The target is 5-carboxymethyl-2-hydroxymuconate delta-isomerase from Bacteria, an enzyme of aromatic-compound breakdown, and the chain modelled here may be one domain of it.

Target sequence: MPHFIVEATDNLKKSFDFQPLFAEIHEYLASTGVFPLGGIRSRVHWVDVYRMADGKEDDAFIHITLKIGAGRSVECLKPIGEQVFKRLTDFFAPLFAERYFALSFEICEIHEVLNFKKNNVHLRFK

The binder is a minibinder of 66 residues.

Starting design: SEQERRRRALERIASRFYREAEANRGNKPLFETAVAGLKMILNIARKHGDERLESFVEVLLLELAD

This is the structural model for those sequences.
């Protein structure tokens, strides 16, 4: 059940639409054979209290976390993470051209045992 | 100038999004992502009052609507 979690400084709000990016990321992740489509969910958390560097410029950041269940090797996950990050850099390229901007991405694992879930969205893809 | 440098970089990126959209007319997620990229550049052009960049991107969007 991958969670694609975007934290974005709210000085970027209304600059672009995340929905097409989410659709592309969901399709890519499902295409790997590692993540069933019905388990993938994305969101944006707009951050209204933040500080970058010395706090003196109108800087922006987007930090993205792909949070997944435990049990996959780094060898499995690294090429997936590299492909996701490439798609992110390609999509956000206009921001780097326009302004000071920081983009970062990480993959995190949910605890193997302390992971509780129930999801009937999977039924839509059977 | 800084504005001219920014405009040239954004035109290059817009051309890339356009080519990606054209190549992926049959792949809805990829097509819509490339179009969203173009719309992001259009918003930047309007924010900075760059009418030349705005017109450049508007033409690309019109060609994709065909």
């Amino acid at each position: 059940m991958p969670h694609f979690i975007v934290e974005a400084t709210d000085n970027l709000k209304k600059s672009f639409d995340f929905q097409p990016l989410f659709a592309e990321i969901h399709e890519y992740l499902a295409s790997t054979g590692v993540f069933p489509l019905g388990g993938i969910r994305s969101r944006v958390h707009w951050v209204d209290v933040y500080r970058m560097a010395d706090g003196k410029e109108d800087d922006a950041f987007i930090h993205i976390t792909l949070k997944i269940g435990a049990g996959r090797s780094v060898e499995c996950l690294k090429p997936i993470g590299e492909q996701v990050f490439k798609r992110l850099t390609d999509f956000f390229a206009p921001l780097f051209a326009e302004r000071y901007f920081a983009l970062s991405f990480e993959i995190c694992e949910i605890h193997e045992v302390l992971n509780f879930k129930k999801n009937n969205v999977h039924l839509r893809f059977k | 100038s800084e504005q001219e440098r920014r405009r040239r970089a954004l035109e290059r990126i817009a051309s890339r999004f356009y080519r990606e959209a054209e190549a992926n007319r049959g792949n809805k997620p990829l097509f819509e992502t490339a179009v969203a990229g173009l719309k992001m550049i259009l918003n930047i052009a309007r924010k900075h009052g760059d009418e030349r960049l705005e017109s450049f991107v508007e033409v690309l969007l019109l060609e994709l609507a065909d």

Every pose and every binding outcome described here comes from computation; nothing has been measured in a laboratory. Each step tries one or more substitutions on the current lead, and they are carried forward only if the variant is predicted to bind better than that lead. Otherwise the next step returns to the lead as it was.

In the starting pose, the binder lays its first two helices against two helical stretches of the target, one running from P20 to E27 and the other from D90 to E98, and also reaches the loop at K14 to D17. The middle of the contact is greasy. Binder L10, I13, F17, M40, I41 and I44 all touch target P94, and M40 also reaches F16, F91 and L95. Binder A36 sits on P20 and F91, while P29 and L30 cover A23, E24 and E27. Polar contacts surround this core. Binder R16 hydrogen-bonds to the backbone of D90, T33 to the backbone of P20 and to E24, and N43 to the backbone of S15. Near target E98, binder K47 forms a salt bridge, H48 a hydrogen bond and R6 a packing contact. Two spots look less comfortable: binder E20 lies near D90, which is also negative, and K47 lies near R99, which is also positive.

Step 1 tests I44K, on helix 2. Binding of the target by this binder after I44K is predicted to deteriorate badly. In the lead, I44 rests on target P94 and E98. The model finds no placement it trusts for the variant, so the lysine's own contacts are unknown. Lysine could in principle attract E98, but it gives up a greasy side chain beside P94, and that loss is the likelier reason for the drop.

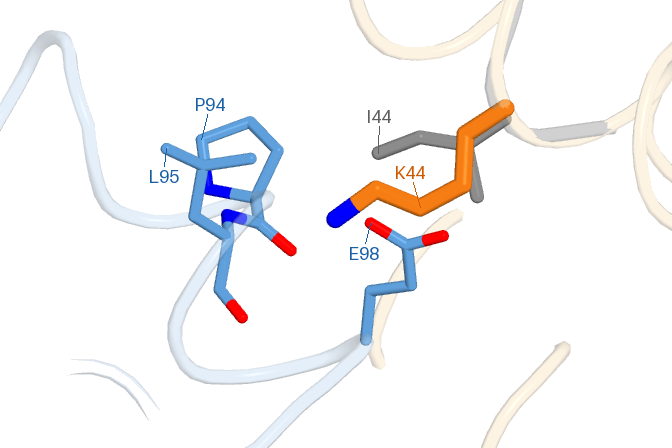
I44K, with the old side chain in gray, the new one in orange and target residues P94, L95 and E98 in blue, laid onto the earlier design's pose. Each close-up shows one of several predicted models, with close polar atoms joined by dashes; the text goes by what most predictions agree on, which may be fewer bonds.

Step 2 combines T33K/I41V, both on helix 2. T33K/I41V weakens predicted binding by a wide margin. Binder T33 hydrogen-bonds to the backbone of target P20 and to E24, and also touches F91; I41 lies against P94. The variant has no dependable pose. Lysine is much larger than threonine and may not fit the same snug, polar spot, whereas I41V only trims a greasy side chain. The two changes are never separated, so the blame cannot be assigned.

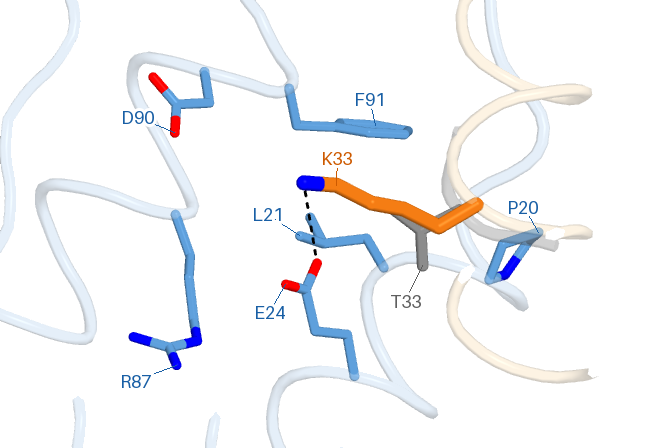
T33K, shown with target residues P20, L21, E24, R87, D90 and F91.

Step 3 tries L10W, on helix 1. Basically, L10W pushes predicted binding sharply downward. Leucine at this position packs on target P94 and A97. Tryptophan is also greasy, so the loss is unlikely to be about polarity; its much greater bulk is the more plausible problem. With no reliable pose for the variant, that remains an inference.

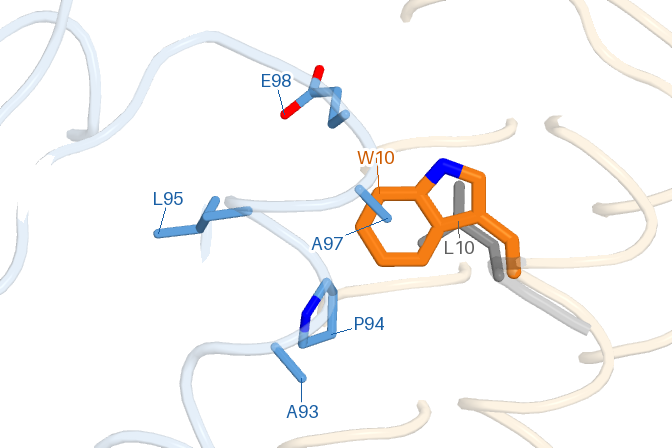
L10W laid onto the earlier design's pose, with target residues A93, P94, L95, A97 and E98.

Step 4 turns to M40W, in the middle of helix 2. Predicted binding strength for the M40W variant seems far lower than for the current lead. Binder M40 touches target F16, F91, P94 and L95, more of the greasy patch than most of its neighbors reach. Tryptophan could suit such surroundings chemically, but it is bigger and more rigid than methionine, and may not fit the space available. The model cannot place the variant with any certainty.

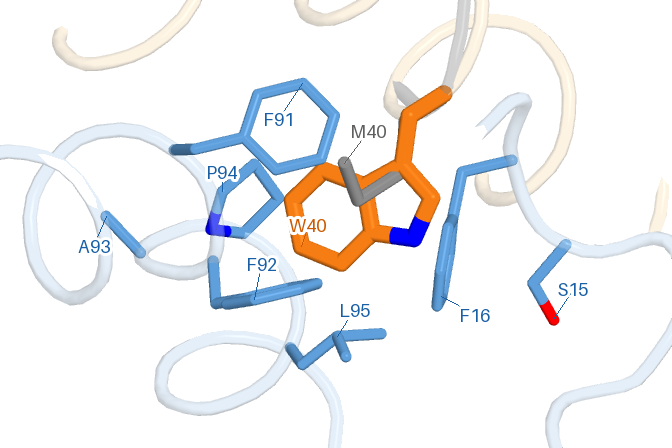
M40W laid onto the earlier design's pose, with target residues S15, F16, F91, F92, A93, P94 and L95.

Step 5 pairs R6M/F17I, both on helix 1. Relative to the current lead, R6M/F17I probably binds much worse, according to the model. Binder R6 packs on target E98, and F17 packs on F91 and P94. The first change removes a positive charge beside an acidic residue, and the second removes an aromatic ring from a greasy contact. Either could hurt, but the pair is tested only together and the resulting pose is not trustworthy.

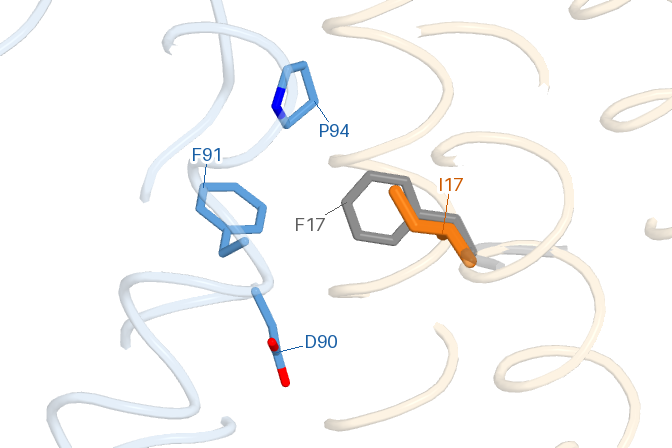
F17I laid onto the earlier design's pose, with target residues D90, F91 and P94.

Step 6 returns to position 40 with M40F. Binding of the target by this binder after M40F is predicted to deteriorate strongly. The methionine being replaced sits among target F16, F91, P94 and L95. Phenylalanine is smaller than tryptophan and fully greasy, yet it fares no better in kind. A stiff ring may simply be a poor stand-in for methionine's flexible chain, though the model offers no firm pose to confirm it.

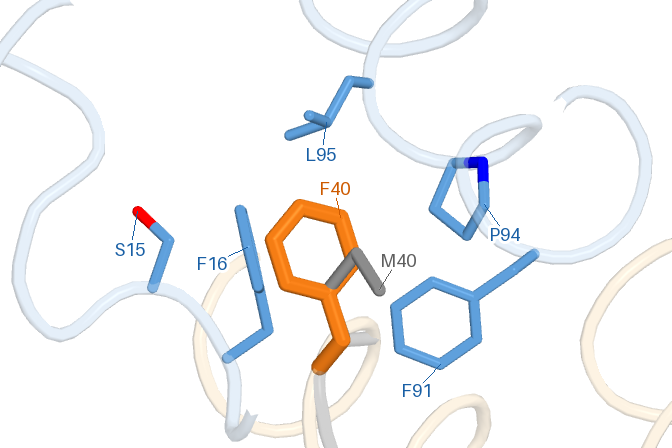
M40F laid onto the earlier design's pose, with target residues S15, F16, F91, P94 and L95.

Step 7 joins R6N/M40K, one substitution on each of the two contacting helices. R6N/M40K greatly weakens predicted binding. Binder R6 loses the positive charge it holds near target E98, and M40 gives way to a charged side chain amid F16, F91, P94 and L95. Lysine is long and flexible like methionine, but its charge is a poor match for greasy surroundings. That is a reasonable suspicion rather than a finding, because R6N changes at the same time and the pose is unclear.

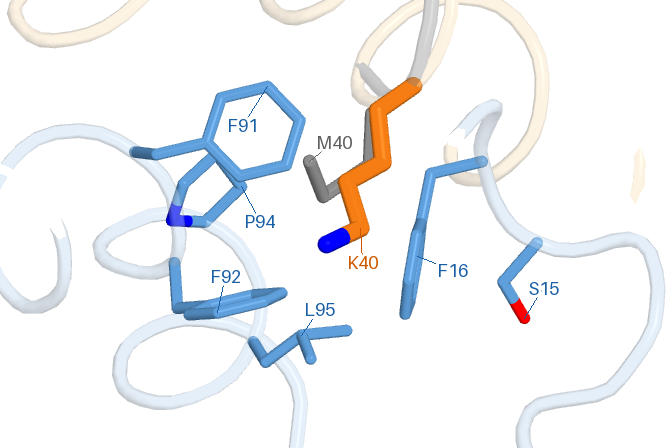
M40K laid onto the earlier design's pose, with target residues S15, F16, F91, F92, P94 and L95.

Step 8 tests F17L on helix 1, this time with nothing else altered. Basically, F17L pushes predicted binding steeply downward. In the lead, F17 packs on target F91 and P94. Leucine keeps the position greasy but lacks the flat aromatic ring, so greasiness alone does not appear to be enough here. The model gives no settled arrangement from which to read the leucine's contacts.

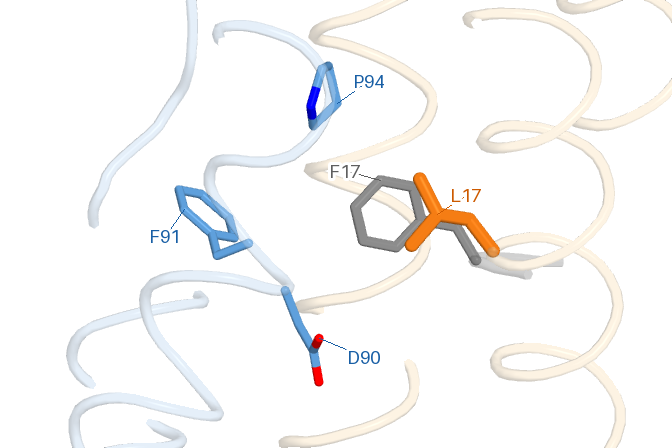
F17L, shown with target residues D90, F91 and P94.

Step 9 makes the mildest change yet at position 40, M40L. Predicted binding strength for the M40L variant seems far lower than for the current lead. Leucine is greasy and close to methionine in size, so neither charge nor excess bulk can account for this result. What differs is shape: leucine is shorter and branched, and may reach target F16, F91, P94 and L95 less well. The pose is too uncertain to show which contact suffers.

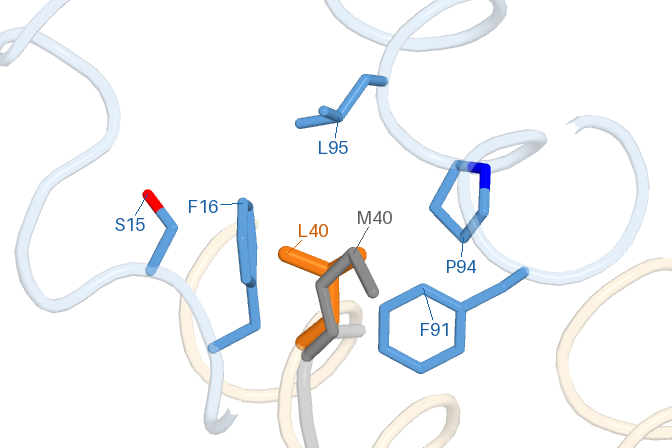
M40L, shown with target residues S15, F16, F91, P94 and L95.

Step 10 combines Q3R/L30V. Relative to the current lead, Q3R/L30V probably binds better, by the model's estimate. The improvement is plain but not dramatic, and both substitutions are carried forward. Position 3, near the start of helix 1, has no steady contact with the target before or after. On helix 2, V30 still packs on target E24, as L30 did, and neighboring P29 now touches E24 as well as A23 and E27. The smaller valine may let the helix sit slightly closer, but the arginine also adds positive charge, and nothing separates the two effects.

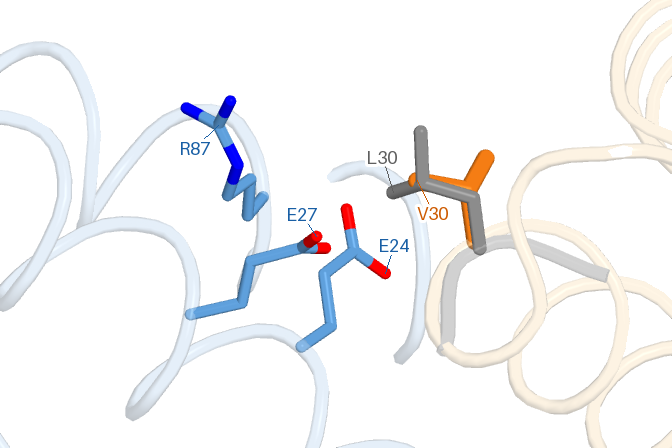
L30V, shown with target residues E24, E27 and R87.

Step 11 builds on that new lead with P29H/G37L, both on helix 2. Binding of the target by this binder after P29H/G37L is predicted to deteriorate badly. Binder P29 packs on target A23, E24 and E27, while G37 only grazes F91. Histidine is more polar than proline, and leucine is far larger than glycine, so either could disturb the close approach of the helix. The variant has no convincing pose, and the pair is not separated.

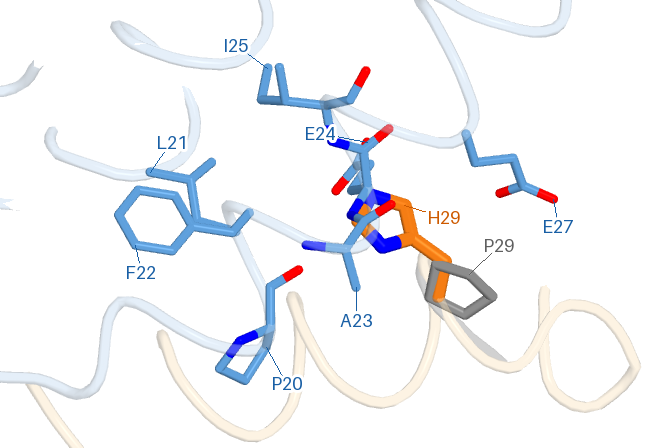
P29H laid onto the earlier design's pose, with target residues P20, L21, F22, A23, E24, I25 and E27.

Step 12 tests G49R, in the loop after helix 2. G49R weakens predicted binding severely. G49 has no steady contact with the target, so lost contacts do not explain the result. Glycine is the smallest and most flexible residue, and replacing it may disturb the binder's own turn; this is a guess, since the model yields no reliable pose.

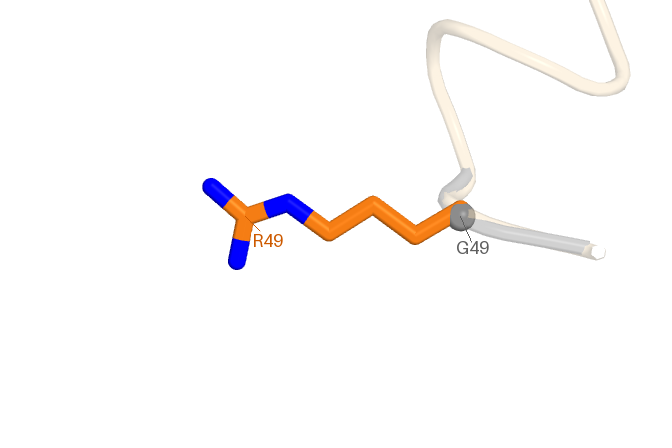
G49R laid onto the earlier design's pose, with no target residue close enough to be drawn.

Step 13 tries R16Y, on helix 1. Basically, R16Y pushes predicted binding far downward. Binder R16 packs on target D90 and hydrogen-bonds to its backbone. Tyrosine can still form hydrogen bonds, but it lacks the positive charge that suits an acidic neighbor, which probably matters here. Where the tyrosine would settle is not resolved.

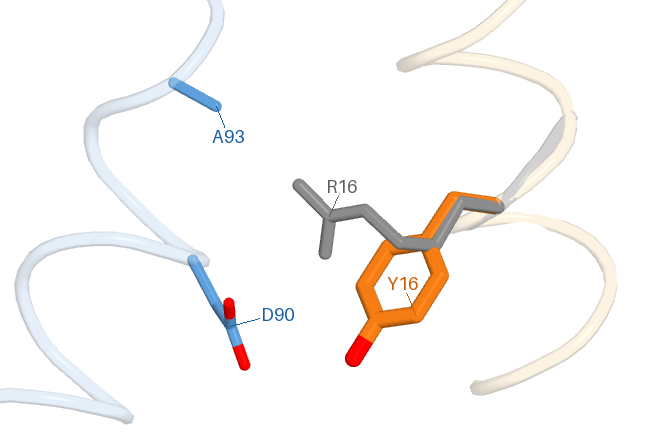
R16Y laid onto the earlier design's pose, with target residues D90 and A93.

Step 14 goes back to position 10 with L10Y. Predicted binding strength for the L10Y variant seems far lower than for the current lead. As before, the leucine lies on target P94 and A97. Tyrosine, like the tryptophan tried earlier, brings a large ring to the spot, and the shared feature suggests that size is the obstacle. No trusted pose is available to test the idea.

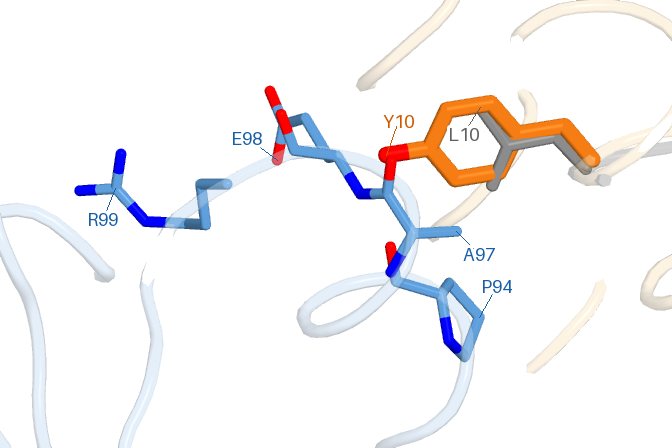
L10Y laid onto the earlier design's pose, with target residues P94, A97, E98 and R99.

Step 15 tests P29E by itself, near the start of helix 2. Relative to the current lead, P29E probably binds much worse, the model suggests. Binder P29 packs on target A23, E24 and E27. Glutamate would place a negative charge beside two glutamates, so repulsion is the natural explanation, although the model does not commit to a pose.

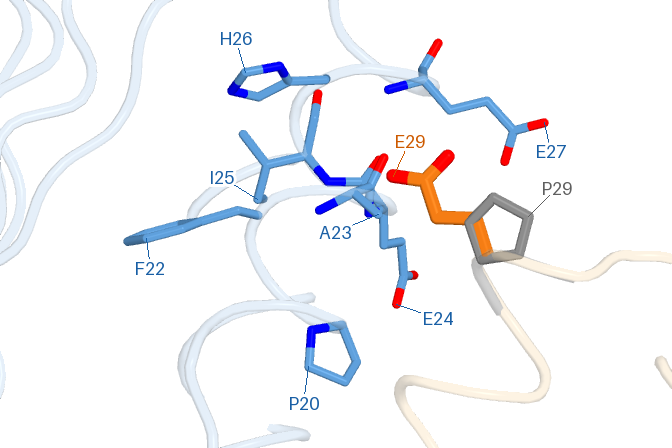
P29E laid onto the earlier design's pose, with target residues P20, F22, A23, E24, I25, H26 and E27.

Step 16 combines A36L/G37N, neighbors on helix 2. Binding of the target by this binder after A36L/G37N is predicted to deteriorate greatly. Binder A36 packs on target P20 and F91, and G37 makes only slight contact with F91. Both new side chains are larger, and crowding where the helix runs close to the target is a likely cause. The contribution of each stays unknown, as does the pose.

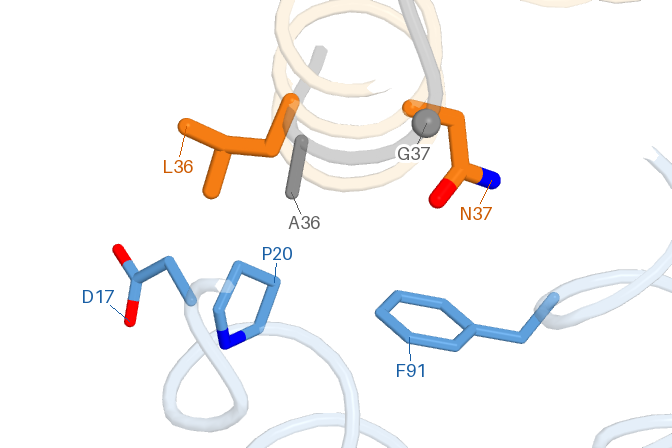
A36L/G37N, shown with target residues D17, P20 and F91.

Step 17 tests K47R, near the end of helix 2. K47R greatly improves predicted binding, and it joins the lead. The salt bridge to target E98 is kept, a hydrogen bond to S15 appears, and the close approach to positively charged R99 is no longer seen. Elsewhere, binder F17 now also packs on D90. Arginine keeps the positive charge while offering more ways to hydrogen-bond, which probably helps it serve E98 and S15 together.

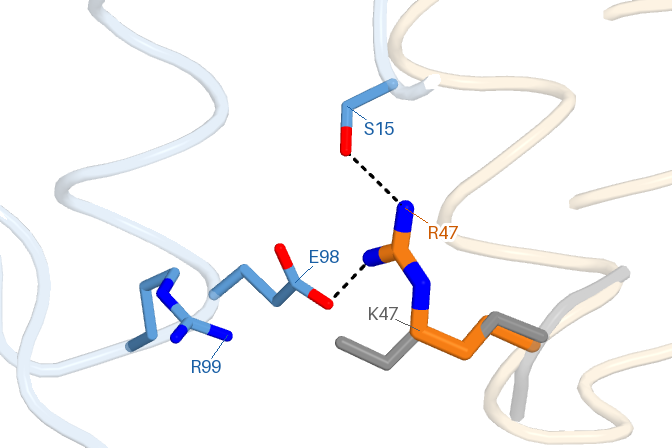
K47R, shown with target residues S15, E98 and R99.

Step 18 tests D66Q, at the very end of the chain. Basically, D66Q pushes predicted binding upward, by a plain margin, and it is kept. Neither D66 nor Q66 has a steady contact with the target, so the contacts do not explain the gain. The change removes a negative charge, which might ease long-range repulsion from the acidic residues at the site, but that is only a possibility.

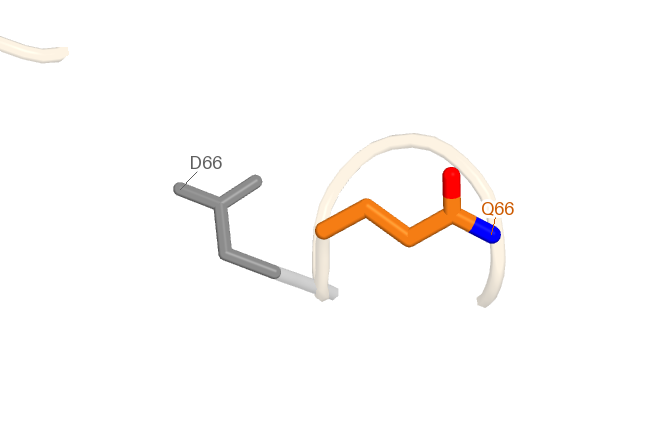
D66Q, with no target residue close enough to be drawn.

The best design overall is therefore the start with Q3R, L30V, K47R and D66Q, and it is predicted to bind far better than the start.

Final design: SERERRRRALERIASRFYREAEANRGNKPVFETAVAGLKMILNIARRHGDERLESFVEVLLLELAQ

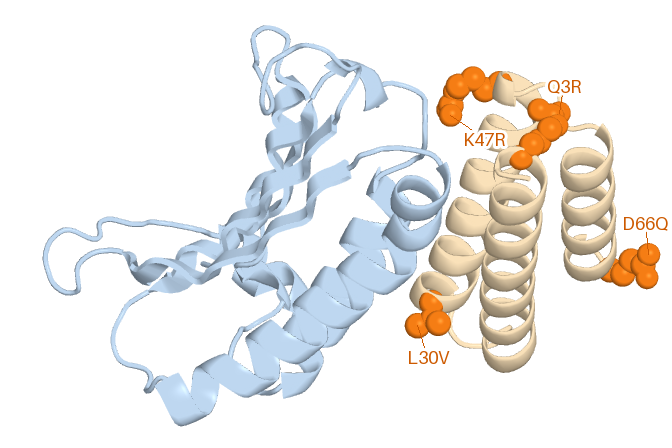
The whole final complex, with the target in pale blue, the binder in pale orange and the side chains that differ from the start as orange spheres.

The predictions favor a binder that covers the greasy patch around target F91 and P94 with closely fitted side chains. Position 40 favors methionine: tryptophan, phenylalanine and leucine all fail there, and lysine fails alongside R6N, so a long, flexible, uncharged chain seems to be needed. Position 17 favors phenylalanine; leucine fails alone and isoleucine fails with R6M, which points to the aromatic ring. Position 10 favors leucine over larger aromatics, and position 44 favors greasy isoleucine over lysine.

Around that core, the target's acidic residues favor positive or hydrogen-bonding partners. Arginine suits position 16 beside D90 and position 47 beside E98. The salt bridge to E98 persists in the final pose, although the hydrogen bond from R47 to S15 is no longer listed. Threonine at position 33 keeps its hydrogen bonds to P20 and E24, but its importance is less certain because T33K was tried only with I41V. Similarly, R6 was never changed alone.

Where helix 2 meets A23, E24 and E27, proline at position 29 is favored and added negative charge is best avoided. Valine at position 30 is compatible with the improved design, though its own effect is unproven. Small residues at positions 36 and 37 look prudent, again from combined changes only. Finally, residues away from the contact still count: G49 is best left alone, while D66Q helps for reasons the contacts do not reveal.